# Reshaping a nanobody against an HPt domain

The target is an HPt domain-containing protein, or possibly one domain of it.

Target sequence: MTDKPHLDEEALAELQDVMEDEFEVLIQTYLADSRTRLDSLRQNLEAGDADAFAKTAHSFKGSCINIGAPCLGALCMEAEQAGKAGNLDEAEPIVEAIEVEFSEVTTRLKSFGEST

Starting nanobody: EVQLVESGGGLVQPGGSLRLSCTTSTSILMLIAVGWYRQAPGKQRELVASISLSGKLEYADSMKGRFTISRDNARNTVFLEMNNLTTEDTAVYYCNAIQGGVRMGKNDYWGQGTQVTVSS

In silico complex, binder last:
């Protein structure tokens, strides 16, 4: 597992300045979209659809990079590589790790947006 | 890089209607704004309509009441419904997207354009 942080908070603060009034909407949209992509990874794994799994993981990775979640992004990259290799037999532990990290990212993003 | 593909342009008679579509290669949920600009021959490109991530709408004054912008987030698509068209609406219509993200600021992206011709 990488030493990547859960959130790149310095970069996220800069994004907040850029986004102004839209920042909170971006966070809520990212969280909802990520839940959908995680559900899709599960469905693709159940269906044995390695191509869809890789494409979903690739897309999820991109949004993690954009929001400043490098640890989750790295896990999504691992999932993408498993799908590209057609090796879904070992994808279950990767998806479980993504679920755990997404929960951590969710908590941290909500706390970041509630700065007092 | 964000890729934008426009469709729905064509030839229409005055008073007619068209619906333009713009599909993005990146999730529309990660775009600050998506909108439509147009450029008639010999004129500068001008805003037609835009929709922000939160759903805030902007229309050029001359388009008010005739044009409607909307989006389908699940399909990464933004629409422009154009009604009661006149020959003054003849132009190339361009989709525009503004992407923001960590360590990138704001970047504008443009489609290739779709021709709208209003003629008898």
């Amino acid at each position: 597992m990488t030493d990547k942080p859960h959130l790149d908070e310095e970069a996220l603060a800069e994004l907040q300045d850029v986004m102004e009034d839209e920042f909170e909407v971006l966070i809520q949209t990212y969280l909802a979209d990520s839940r959908t992509r995680l559900d899709s990874l599960r469905q693709n794994l159940e269906a044995g659809d390695a191509d869809a799994f890789a494409k979903t993981a690739h897309s999820f990775k991109g949004s993690c990079i954009n929001i400043g979640a490098p640890c989750l992004g790295a896990l999504c990259m691992e999932a993408e590589q498993a799908g590209k290799a057609g090796n879904l037999d070992e994808a279950e532990p990767i998806v479980e790790a993504i679920e755990v990290e997404f929960s951590e990212v969710t908590t941290r993003l909500k706390s970041f947006g509630e700065s007092t | 890089e964000v890729q934008l593909v426009e469709s729905g342009g064509g030839l229409v008679q005055p008073g007619g209607s068209l619906r333009l579509s713009c599909t993005t290669s990146t999730s529309i949920l990660m775009l600050i704004a998506v909108g439509w600009y147009r450029q008639a021959p010999g004129k500068q490109r001008e805003l037609v309509a835009s929709i922000s991530l939160s759903g805030k709408l902007e229309y050029a004054d001359s388009m008010k009441g005739r044009f409607t912008i909307s989006r389908d987030n699940a399909r990464n698509t933004v629409f422009l419904e154009m009604n009661n068209l006149t020959t003054e609406d003849t132009a190339v219509y361009y989709c525009n997207a503004i992407q923001g993200g960590v360590r990138m600021g704001k970047n504008d992206y443009w489609g290739q354009g779709t021709q709208v011709t209003v003629s008898s």

All structures and changes in binding are predictions, not measurements. Numbering is sequential along each chain, rather than by an antibody scheme.

The nanobody starts against a largely helical surface. In CDR1, L29, M30 and I32 rest on target T29, L26 and M19, respectively. In CDR2, S52 and S54 hydrogen-bond to target E22, while L53 lies against target V25 and L26. In CDR3, V102 nestles among target A11, L12, L15, N66, I67 and G68, R103 pairs with target D8, and K106 leans on target V18.

Every replacement is in the nanobody, and each round is compared with the current lead, initially this design.

## Round 1: L53I+G100A

Problem: L53 contacts target V25 and L26, and G100 grazes target L15. What do isoleucine and alanine change?

Solution: The modelled interface improves, making this the current lead. I53 also reaches target T29, while A100 meets target M19 and hydrogen-bonds through its backbone to target N66. The added packing may outweigh the loss of the serines' bonds to target E22.

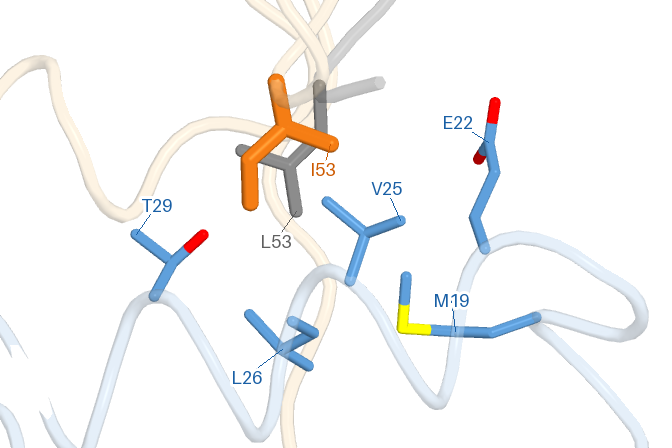
L53I near target V25, L26 and T29, with the old side chain gray, the new one orange and target residues blue. The close-ups each come from a single predicted structure, whose polar contacts are dashed; the text follows the consensus of the predictions, so the two can differ.

## Round 2: M30D+I53L

Problem: M30 now lies on target L26, T29 and Y30, and I53 on target V25, L26 and T29. How do aspartate and leucine fare?

Solution: The modelled interface deteriorates. L53 keeps the same neighbours, but D30 trades methionine's packing for a salt bridge with target R37, probably a poor exchange.

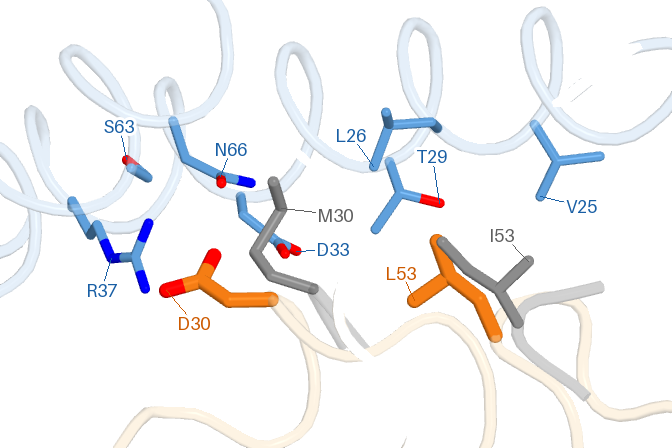
I53L and M30D near target V25, L26, T29 and R37.

## Round 3: G101Y+G105Q

Problem: G101 skims target L15 and N66, and G105 has no steady partner. What happens when both gain side chains?

Solution: The pair is predicted to be severely damaging, and no reliable complex emerges. Tyrosine may crowd the site, or CDR3 may need glycine's flexibility at 105.

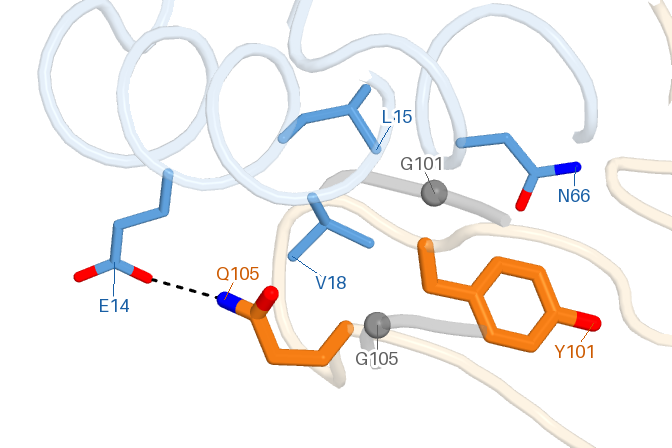
G101Y and G105Q near target L15, V18 and N66.

## Round 4: G101W+K106I

Problem: G101 brushes target L15 and N66, and K106 rests on target V18. Do tryptophan and isoleucine suit them?

Solution: The modelled interface deteriorates sharply, leaving the binding mode uncertain. A large ring at 101 is again a suspect, though isoleucine's part cannot be separated.

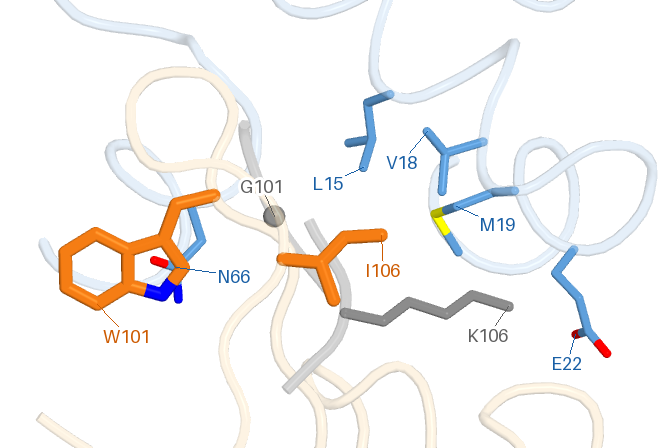
G101W and K106I near target L15, V18 and N66.

## Round 5: M30N+R103L

Problem: M30 covers target L26, T29 and Y30, while R103 pairs with target D8 and touches target A11. What follows from asparagine and leucine?

Solution: These replacements are predicted to be damaging, with no dependable placement. Asparagine is shorter and more polar than methionine, and leucine cannot form a salt bridge; either might matter.

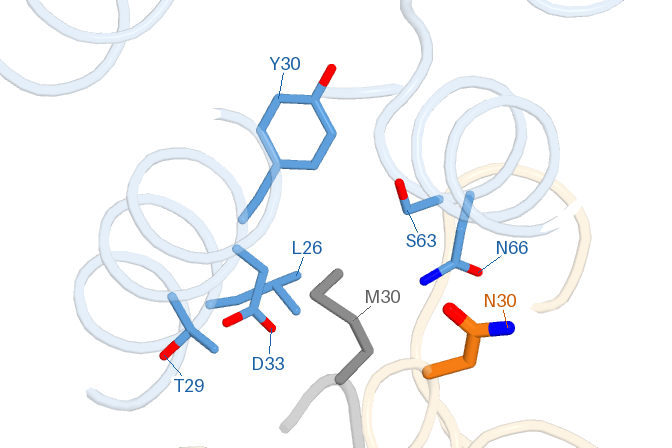
M30N near target L26, T29 and Y30.

## Round 6: L29F+G101D

Problem: L29 sits on target T29, and G101 lightly touches target L15 and N66. What do a ring and an acid bring?

Solution: Both together are predicted to be tolerated, and the current lead stays. F29 extends to target D33, while D101 remains marginal. Hydrogen bonds to target E22 return, but A100's bond to target N66 and R103's contacts vanish, perhaps cancelling the gains.

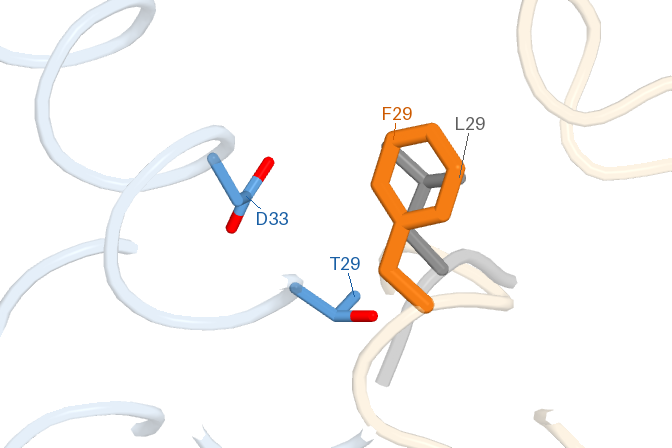
L29F beside target T29 and D33.

## Round 7: M30S+V102L

Problem: M30 meets target L26, T29 and Y30. V102 fills the hollow by target A11, L12 and L15, bonding backbone to backbone with target N66. How do serine and leucine compare?

Solution: The modelled interface deteriorates badly, and the nanobody finds no convincing position. Leucine may overfill the hollow, while serine offers little hydrophobic surface.

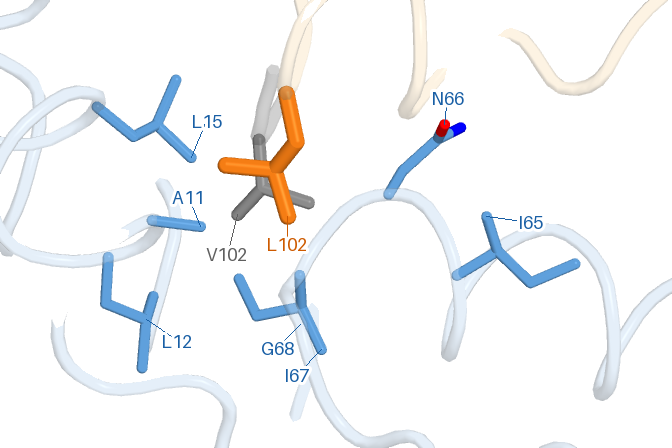
V102L among target A11, L12, L15 and N66.

## Round 8: I32P+S54A

Problem: I32 touches target M19, and S54 touches target V25. What do proline and alanine do?

Solution: The combination is predicted to be damaging. P32 still meets target M19, A54 and I53 pack against target E22, and K106 bonds to target V18's backbone. These contacts do not explain the decline; proline may strain the backbone.

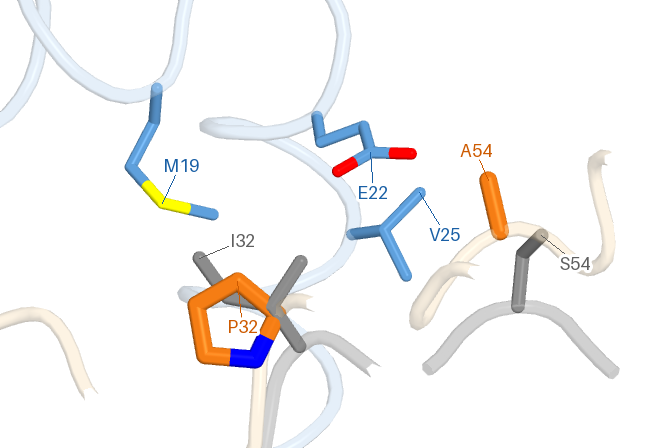
I32P and S54A near target M19, E22 and V25.

## Round 9: M30W+I53V+V102S

Problem: M30 and I53 share the patch around target L26 and T29, and V102 occupies the hollow by target L12. What if the first grows and the others shrink?

Solution: A steep deterioration of the modelled interface follows, with no trustworthy arrangement. A polar serine in the hydrophobic hollow is one plausible cause among the three.

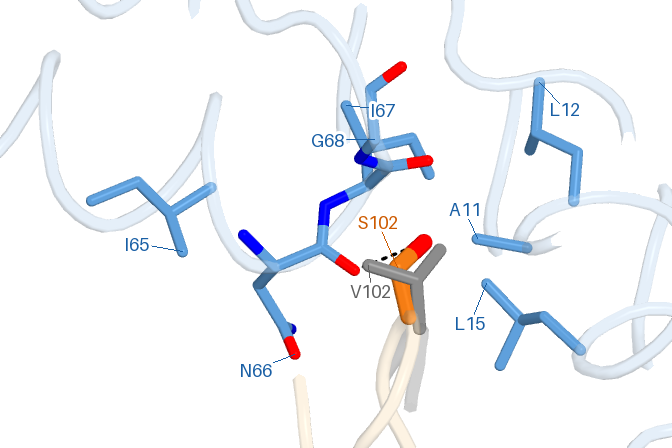
V102S among target A11, L12, L15 and I67.

## Round 10: S54N+G101T

Problem: S54 rests against target V25, and G101 grazes target L15 and N66. How do asparagine and threonine perform?

Solution: The pair is predicted to be advantageous and becomes the current lead. T101 packs against target N66, while N54 only skims target V25. A100's hydrogen bond and R103's contacts with target D8 and A11 disappear. Threonine may be compact enough to add contact without crowding.

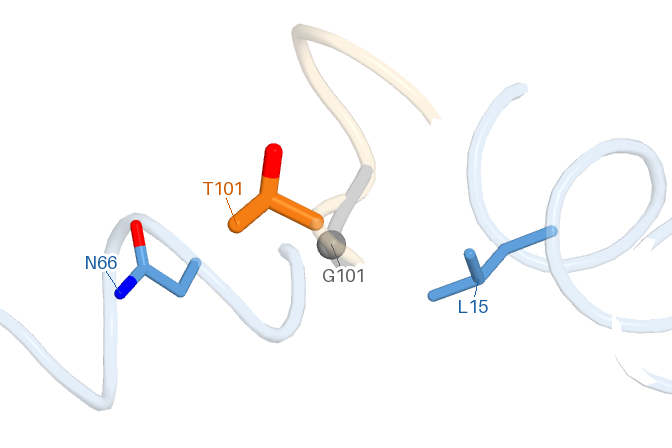
G101T beside target L15 and N66.

## Round 11: Q99K+A100F

Problem: Q99 brushes target N66, and A100 lies against target M19. What comes of lysine and phenylalanine?

Solution: The predicted effect is heavily damaging, and no credible complex forms. The ring may not fit where a methyl group does, although the new charge could also contribute.

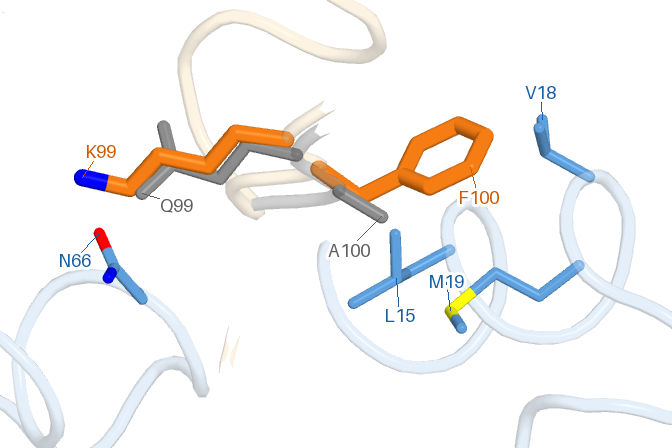
Q99K and A100F near target L15, M19 and N66.

## Round 12: I53M+T101G

Problem: I53 contacts target V25 and L26, and T101 contacts target N66. What do the more flexible methionine and glycine offer?

Solution: The modelled interface deteriorates, although M53 keeps those neighbours and R103 regains its salt bridge with target D8. G101 makes only glancing contact. Losing the branched side chains may loosen the fit.

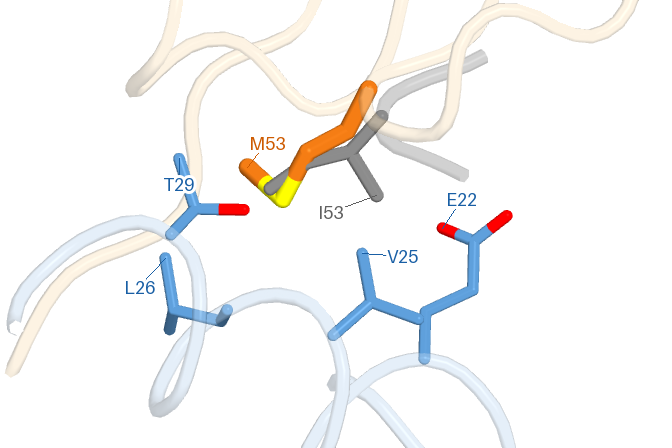
I53M near target V25 and L26.

## Round 13: I32F+I53R

Problem: I32 meets target M19, and I53 meets target V25 and L26. How do phenylalanine and arginine fare?

Solution: They are predicted to be highly damaging, leaving the nanobody's position unresolved. Arginine brings charge to a hydrophobic patch, and phenylalanine may be too bulky.

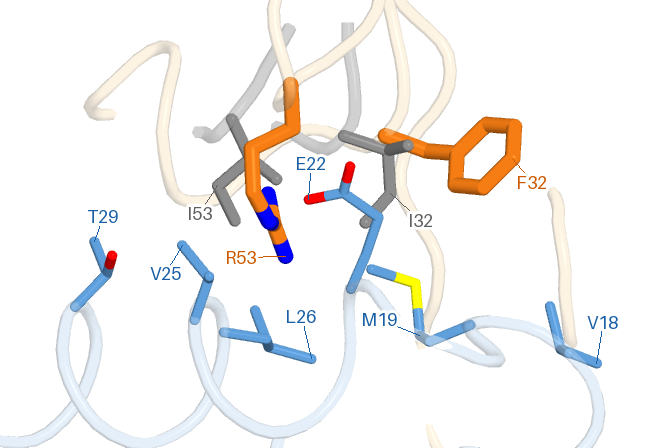
I32F and I53R near target M19, V25 and L26.

## Round 14: L29S+S52R+R103T

Problem: L29 now only skims target T29 and D33, S52 lacks a steady partner, and R103 grazes target I65 and N66. What do serine, arginine and threonine change?

Solution: The modelled interface improves, and all three enter the current lead. S29 hydrogen-bonds to target D33, R52 forms a salt bridge with target E22, and T103 makes no lasting contact. Matching these acids with polar partners probably helps.

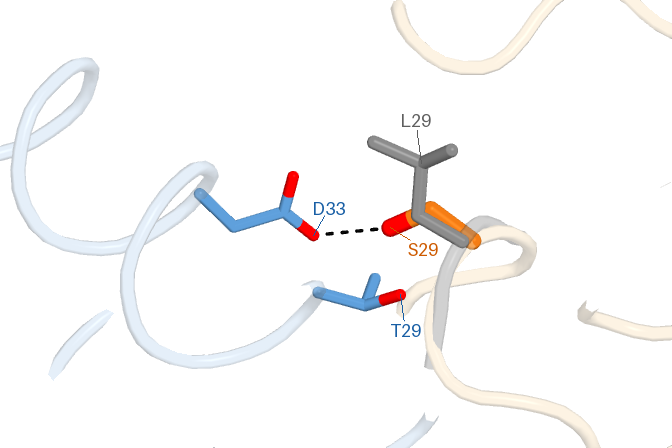
L29S beside target T29 and D33.

## Round 15: I32V+K106L

Problem: I32 rests on target M19, and K106 on target V18. What happens with valine and leucine?

Solution: This pair is predicted to be advantageous and is carried forward. V32 lightly touches target M19 and E22, L106 packs against target V18, and M30 loses target L26. Leucine may suit its nonpolar neighbour better than lysine, but the contacts alone do not explain the gain.

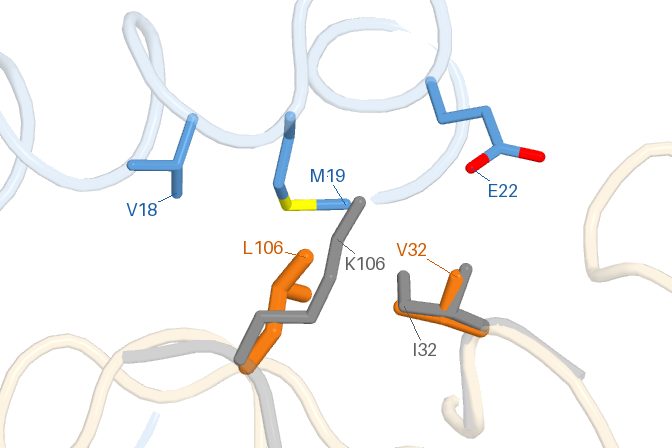
I32V and K106L near target V18, M19 and E22.

## Round 16: N54S+T103G

Problem: N54 brushes target E22 and V25, and T103 has no steady partner. What does shrinking both do?

Solution: The modelled interface is essentially unchanged, so the current lead stands. S54 keeps those light contacts and G103 grazes target A11, while M30 regains target L26 and T101 hydrogen-bonds to target N66. Both replaced positions appear peripheral.

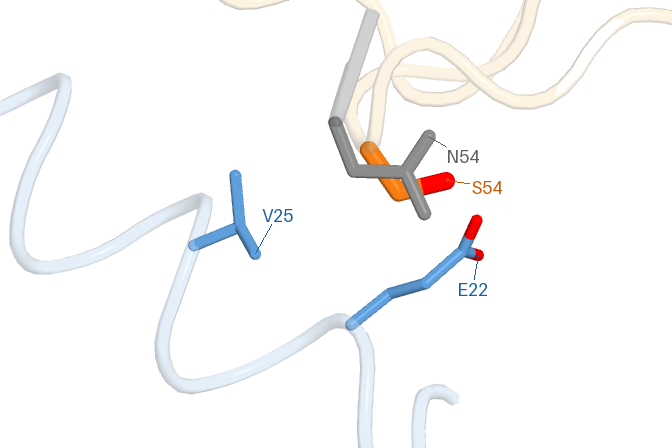
N54S near target E22 and V25.

## What this target wants

The best design, from round 15, carries L29S+I32V+S52R+L53I+S54N+G100A+G101T+R103T+K106L. Its modelled interface is confidently placed and greatly improved over the start.

Final nanobody: EVQLVESGGGLVQPGGSLRLSCTTSTSISMLVAVGWYRQAPGKQRELVASIRINGKLEYADSMKGRFTISRDNARNTVFLEMNNLTTEDTAVYYCNAIQATVTMGLNDYWGQGTQVTVSS

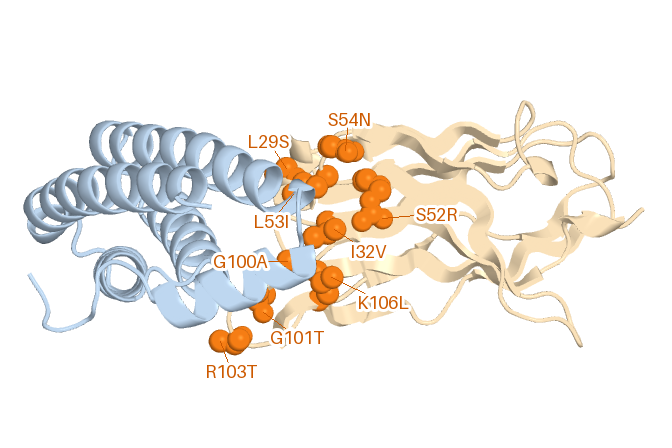
The final complex, with the target pale blue, the nanobody pale orange and side chains that differ from the start as orange spheres.

The predictions favor a compact hydrophobic centre. V102 sits among target A11, L12, I67 and G68, with a backbone bond to target N66. Small A100 meets target L15 and M19, T101 meets target N66, and L106 covers target V18. Further along, I53 lies on target V25 and L26, and M30 on target T29 and Y30.

Around that centre, they favor partners for the target's acids: R52 for E22, and the hydroxyls of S27 and S29 for D33. The salt bridge to target D8 appears dispensable.

Replacements always came in groups, so individual blame remains uncertain. Still, the predictions argue against replacing M30 or V102, placing aromatic rings at 32, 100 or 101, introducing proline at 32, or putting charge at 53.